Designing a minibinder against Eco47II restriction endonuclease

This site on the Eco47II restriction endonuclease poses a mixed chemical problem. A small hydrophobic patch lies among exposed backbone groups and loops bearing charged side chains, so a binder must cover nonpolar surface while compensating any polar groups it takes away from water. The binder here has 65 residues and meets the site with two helices.

Target sequence: MNDNKYLTFITDEHLLYCISNLHSAYLKARSNVTKKNFYSNKVDTIKLTFDAKFNDIDEENLIQAEILRQIDKSFNNSIGTFHEQILGGIDGFEIGNLSGFDVKAADDTLFADIKNKHNTMNSSSAESLFQKLARYADNYKQAKCYWVQILAKGSFNERWTGEINGKEYSHSRVFKISGDQFYALLTGQEDALYQLYKVLPLAIENYLSSLNQQVASTKNSALDEIKSETIVSERSILDQITVENYGYYFGFDKL

Starting binder: SSEERRRRLLIMIELNARVLVRMIREFRESGSSGASDEERESMLRLIKIRAGNLAKLIKAFIAAQ

In silico complex, binder last:
């Protein structure tokens, strides 16, 4: 086997596999932005009107910005899965599918639920998570259980204590931990998340270069379809989006 | 605080030591389960890396007063 080019704590094959999964999720998210699906997402046309007029945005750029927003909405869940897959490829750890956790130690001494910052929990979800972590810590007396915050507002590894949903919670083996310290914990390398951050642009570029001849370029045709519709209907882009989203509202039949 | 750093380093040391022991056990068993020479060499490189990481954590713990 050749030495790993990117990281020491996971193989190149595993890193590129994780990148390929994220790329496939991106392509799926992009292909799902059809004219039909674009309209079904029920955009805030009043906000779009303010955005267009306050920023002097032409209609084509307005459609492009909304298409990107919808792609991002679909794609953001895949970023959390990427971290789970990376961490589950570290020797000694695995994806904890059957246990209902995102990552676990192979010897059942660690269980983790992983959140990216874009998936902030409400109080009810936080309470349910604490209770799950506490049950596992009680059932596995040698286990430490973690709520992992990949992109946290600080760097920490501490017991998760305090008020959740109006109730006090504490357990000696339930913790909250930032992404940098969780990567350090599992790899034994204090800067492991930084290493991943630094290598990702090159790894992604190399992955995409390897696909040049195997993947045809796909234009997002929703923009072209919407523009064609506005030519036939003689509506502005804003009016076209509005009638497709809210044409059933009183008075909007006039659009 | 230095006390909190030492405690966190001990948590990391303990976990990484357990992982290292399991990796060594898997290497010992790989000969009887038919692993190739290349696979066994890769396992040893990973063991070396994990042992090095553990040594650095222990050094950091000793240096933390």

At the start, binder helix 1 lays M12, L15 and V19 across the patch formed by target F93, A184 and L185, while helix 2 meets target D91 and the stretch from L186 to Q189. All structures and outcomes here are computed predictions, not assay measurements. Each mutant is made from, and compared with, the working design, meaning the best one so far.

1. Here E38I, in helix 2, lowers predicted binding. E38 has no steady contact with the target, and the mutant cannot be placed with confidence, so contacts do not explain the loss. Replacing a charged side chain with a hydrophobic, β-branched one may affect the binder's own helix.

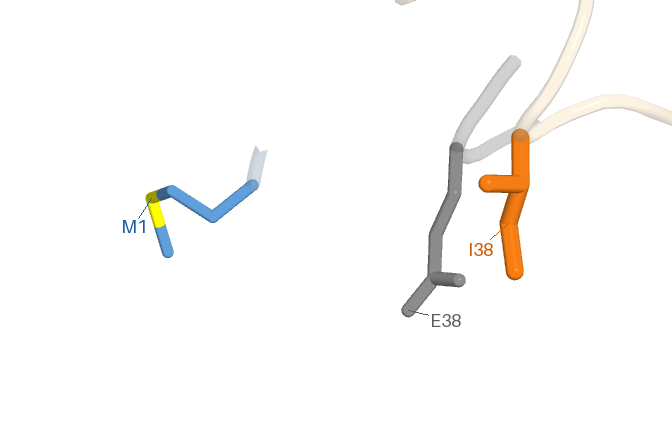
E38I near target M1, with the old side chain in gray, the new one in orange and the target in blue. The close-ups each come from a single predicted structure, whose polar contacts are dashed; a bond that most other predictions lack is treated as absent in the text.

2. The verdict on N16K, in helix 1, is greatly reduced predicted binding. The N16 amide hydrogen-bonds to the backbone of target L185 and G188, whereas the mutant has no reliable bound position. Lysine is longer and charged, and probably fits poorly so close to the target's main chain.

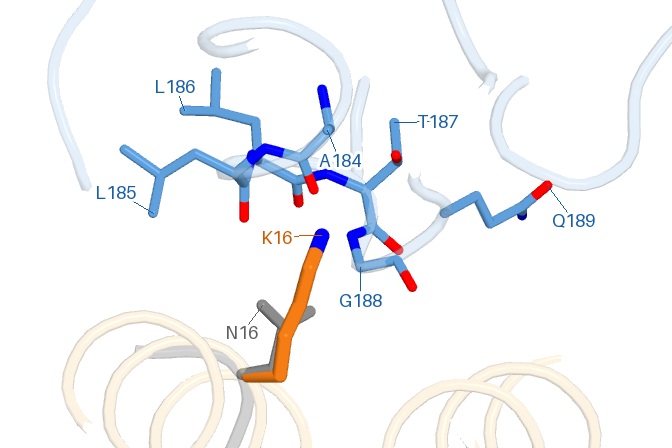
N16K laid onto the earlier design's pose, beside target A184 through Q189.

3. With I11L, in helix 1, the modelled interaction is essentially undisturbed. Isoleucine grazes target K144, Y146 and L185, and leucine similarly brushes K144, N157 and L185, while binder R8 gains a contact with target Q181. Rearranging the same hydrocarbon seems to offer these mostly polar neighbours little, and the substitution is not kept.

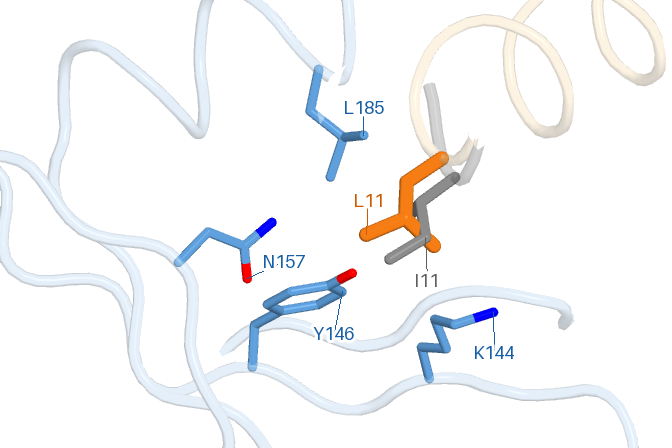
I11L among target K144, Y146, N157 and L185.

4. Here N53S, in helix 2, keeps predicted binding about steady. N53 hydrogen-bonds to the backbone of target T187 and rests against G188 and Q189, whereas the shorter serine retains only the G188 contact. That hydrogen bond therefore appears dispensable, although the working design keeps N53.

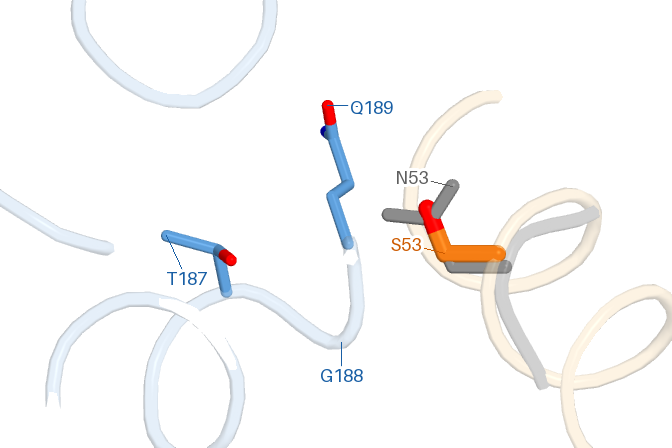
N53S beside target T187, G188 and Q189.

5. The verdict on M12L, in helix 1, is reduced predicted binding. M12 lies against target A184 and L185, and with leucine the binder's placement becomes uncertain. Both side chains are hydrophobic, which suggests that shape matters: flexible, unbranched methionine may settle where a branched side chain cannot.

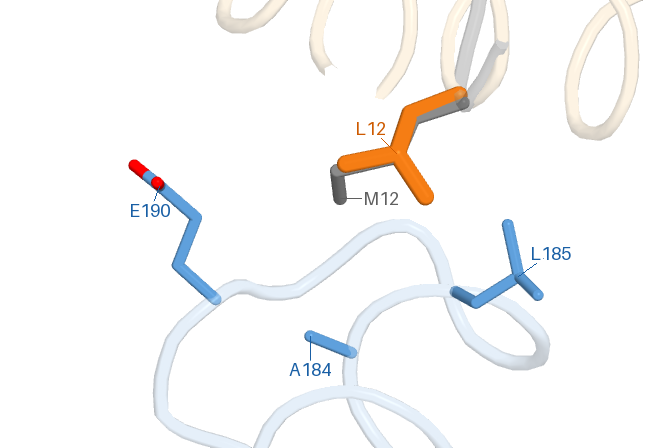
M12L superimposed on the earlier design's pose, with target A184, L185 and E190.

6. Due to L57Y, in helix 2, the modelled interaction is severely undermined. L57 sits against target G188, but the mutant yields no trustworthy complex. Because glycine has no side chain, a partner meets its backbone directly, and tyrosine's large, rigid ring may not suit such a close approach.

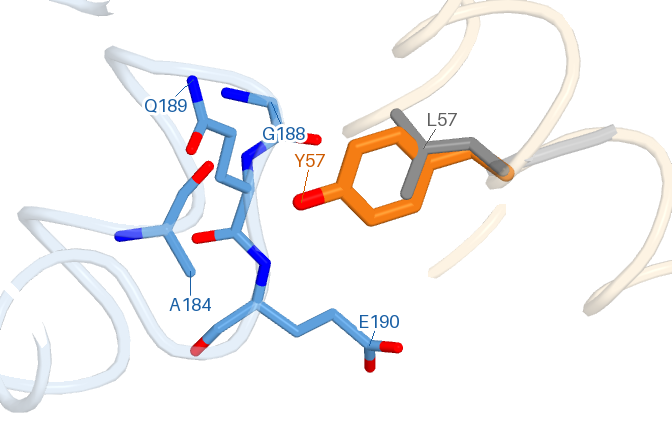
L57Y laid onto the earlier design's pose, near target A184, G188, Q189 and E190.

7. Here R50S, in helix 2, sharply lowers predicted binding. R50 hydrogen-bonds to the backbone of target D91, L186 and T187 and also leans on T187, linking two separate segments of the target chain. The mutant has no dependable placement, and serine is presumably too short to span that gap.

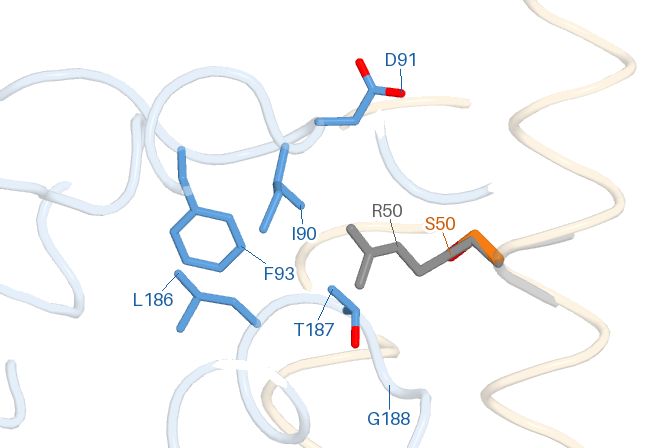
R50S laid onto the earlier design's pose, with target D91, F93, L186 and T187.

8. The verdict on R50Y is greatly reduced predicted binding. Tyrosine offers much more bulk than serine, yet no convincing arrangement replaces arginine's bonds to the target backbone. Size alone seems insufficient, perhaps because a single hydroxyl on a stiff ring cannot imitate a charged group with several hydrogen-bond donors on a flexible arm.

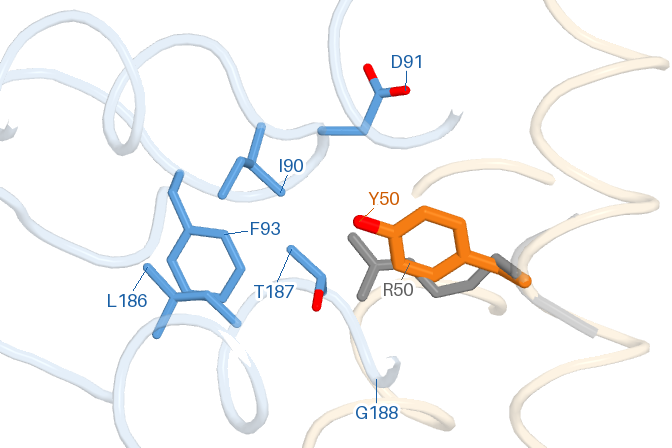
R50Y superimposed on the earlier design's pose, with target D91, F93, L186 and T187.

9. With R8F, in helix 1, the modelled interaction is largely undisturbed. R8 only skims target N157 and Q181, while phenylalanine packs against both. Elsewhere, binder R18 gains a salt bridge to target D107, and binder N16 loses its backbone hydrogen bonds to target L185 and G188. These changes may cancel, and the substitution is not carried forward.

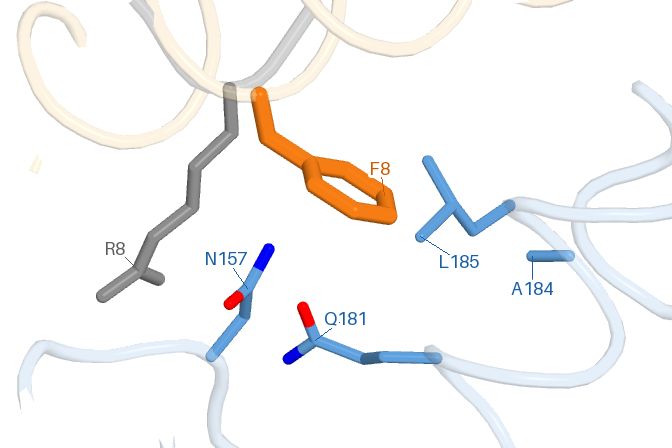
R8F beside target N157, Q181, A184 and L185.

10. Here L15Y, in helix 1, lowers predicted binding. L15 nestles against target F93 and L185 in the hydrophobic patch, whereas the tyrosine's contacts cannot be assigned reliably. A larger ring tipped with a hydroxyl may crowd the patch or bury a polar group without a partner.

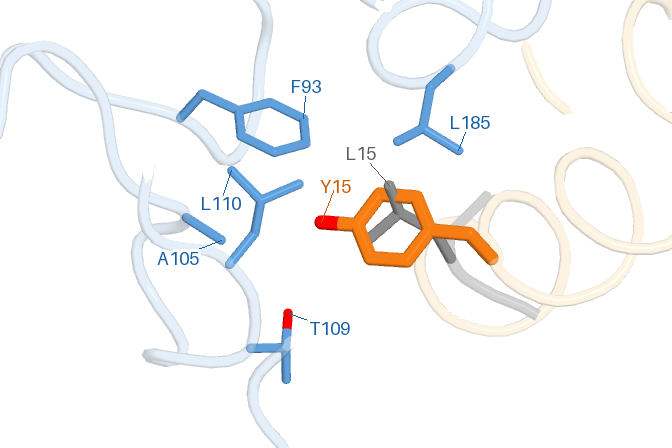
L15Y among target F93, A105, T109, L110 and L185.

11. The verdict on M23N, in helix 1, is greatly reduced predicted binding. M23 rests on target D91, and the mutant's position on the target is unresolved. A charged residue can still provide a packing surface, and the shorter, more polar asparagine probably covers it less well than methionine.

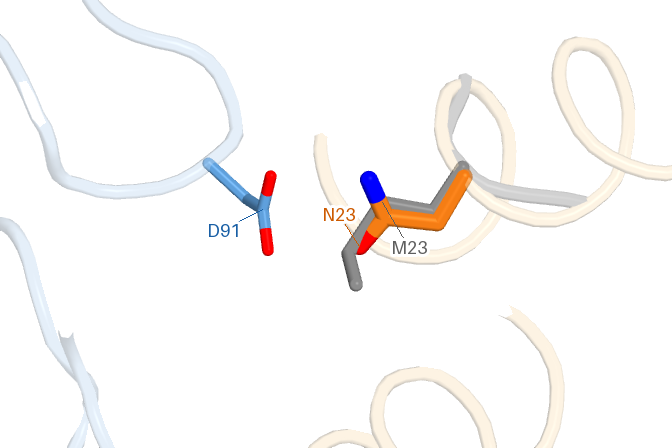
M23N laid onto the earlier design's pose, beside target D91.

12. Due to L57N, in helix 2, the modelled interaction is undermined. Leucine's contact with target G188 gives way to an uncertain placement, though the penalty is smaller than with tyrosine. Excess bulk cannot explain both mutants, so together they suggest a preference for a nonpolar side chain of moderate size.

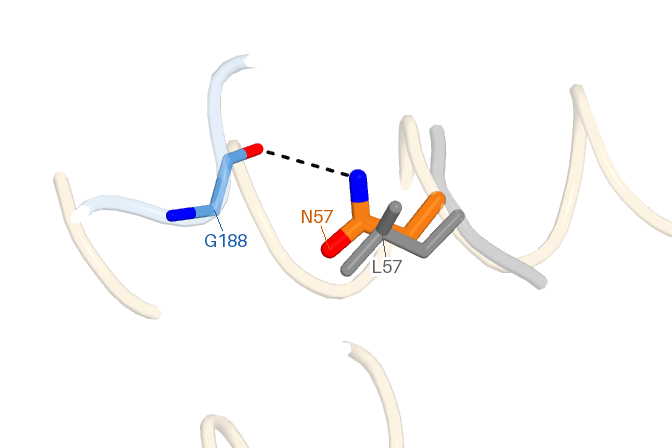
L57N beside target G188.

13. Here I11E, in helix 1, raises predicted binding. Where isoleucine makes only glancing contacts, glutamate forms a salt bridge with target K144, hydrogen-bonds to Y146 and N157, and lies against L185. Its carboxylate seems to supply the polar partner that neither isoleucine nor leucine can. Binder R7 also gains a hydrogen bond to the backbone of target N157, and target E190 gains a salt bridge with binder R8 and packing with binder M12. Binder N16 loses its bonds to the target backbone, which suggests that N16K suffers from more than their absence. This mutant becomes the working design.

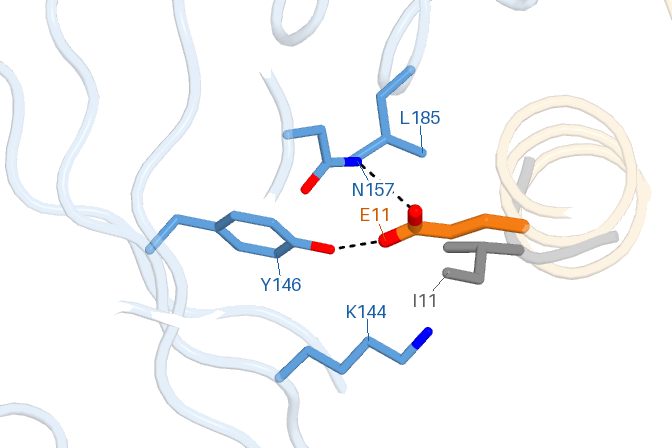
I11E among target K144, Y146, N157 and L185.

14. The verdict on R50D, made with E11 in place, is greatly reduced predicted binding. Arginine donates hydrogen bonds to the target backbone, while the aspartate mutant cannot be positioned reliably. Aspartate is short, lacks side-chain donors and may be repelled by target D91. As with serine and tyrosine, the likely problem is losing arginine's combination of reach, donors and positive charge.

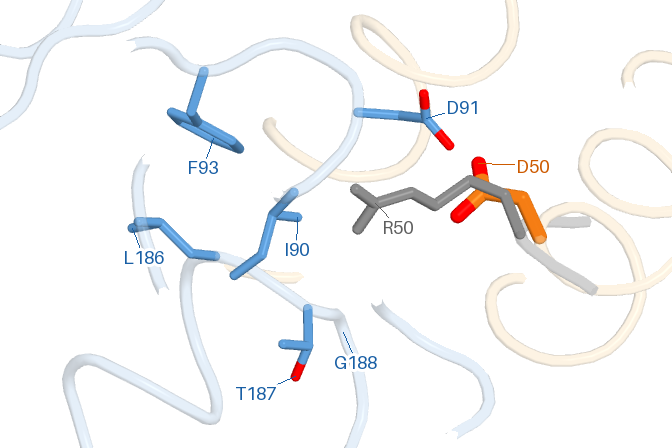
R50D laid onto the earlier design's pose, with target D91, F93, L186 and T187.

15. Due to L54I, in helix 2, the modelled interaction is reinforced. Neither side chain touches the target consistently, so the effect is probably indirect, perhaps a shift in how the helices sit. Binder N16 regains its hydrogen bonds to the backbone of target L185 and G188, while binder R50 loses its hydrogen bond and packing with target T187. This exchange does not by itself explain the gain. L54I joins I11E in the working design.

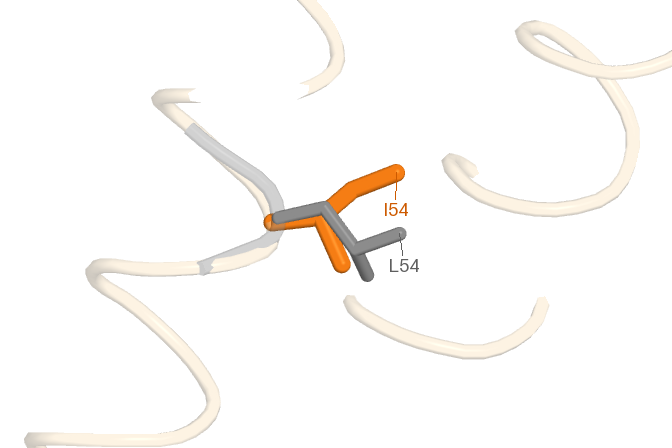
L54I, with no target residue close enough to be drawn.

16. Here L46R, in helix 2, raises predicted binding. Leucine only brushes target T8 and D91, whereas arginine packs against D91 and forms a salt bridge with it. The gain plausibly comes from giving this acidic loop residue a partner of suitable length and opposite charge. The substitution is kept.

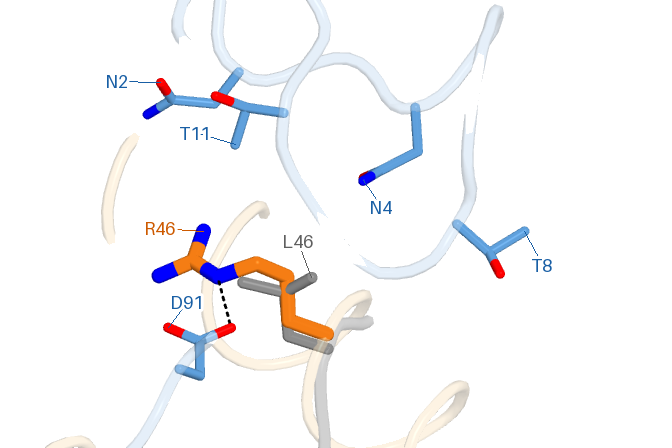
L46R near target N2, N4, T8, T11 and D91.

The best design overall carries I11E, L54I and L46R. It is predicted to bind far better than the starting design, and its interface is modelled with confidence.

Final binder: SSEERRRRLLEMIELNARVLVRMIREFRESGSSGASDEERESMLRRIKIRAGNIAKLIKAFIAAQ

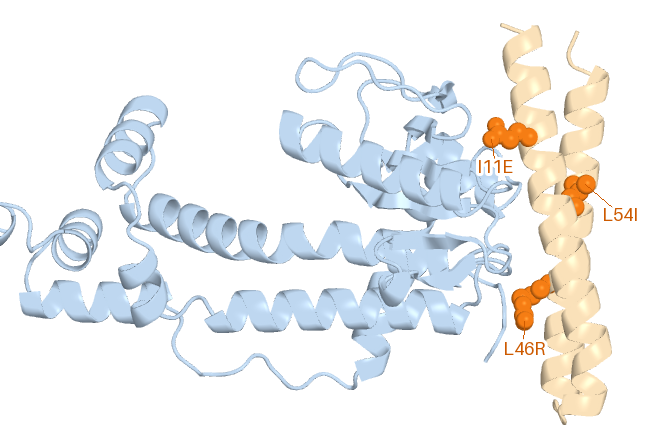
The whole final complex, with the target in pale blue, the binder in pale orange and the side chains changed by I11E, L54I and L46R as orange spheres.

The predictions favor a binder with closely fitted nonpolar side chains. Binder M12, L15 and V19 cover the patch at target F93, A184 and L185, binder M23 rests on target D91, and binder L57 meets target G188. Of these, V19 is untested, but every replacement tried at the others is disfavored.

Around that packing, the predictions favor polar side chains with specific partners: glutamate at binder position 11 for target K144, Y146 and N157, arginine at 46 for the charge of target D91, and arginine at 50 for its backbone. Asparagine at binder position 16 suits the target backbone at L185 and G188. Isoleucine is preferred to leucine at binder position 54 despite making no steady contact, while positions 8 and 53 tolerate the substitutions tried.

On the same computed evidence, the binder should avoid lysine at 16, branched leucine at 12, bulky tyrosine at 15 or 57, and polar asparagine at 23 or 57. It should also keep R50, and keep E38 rather than isoleucine, even though that residue has no steady partner on the target.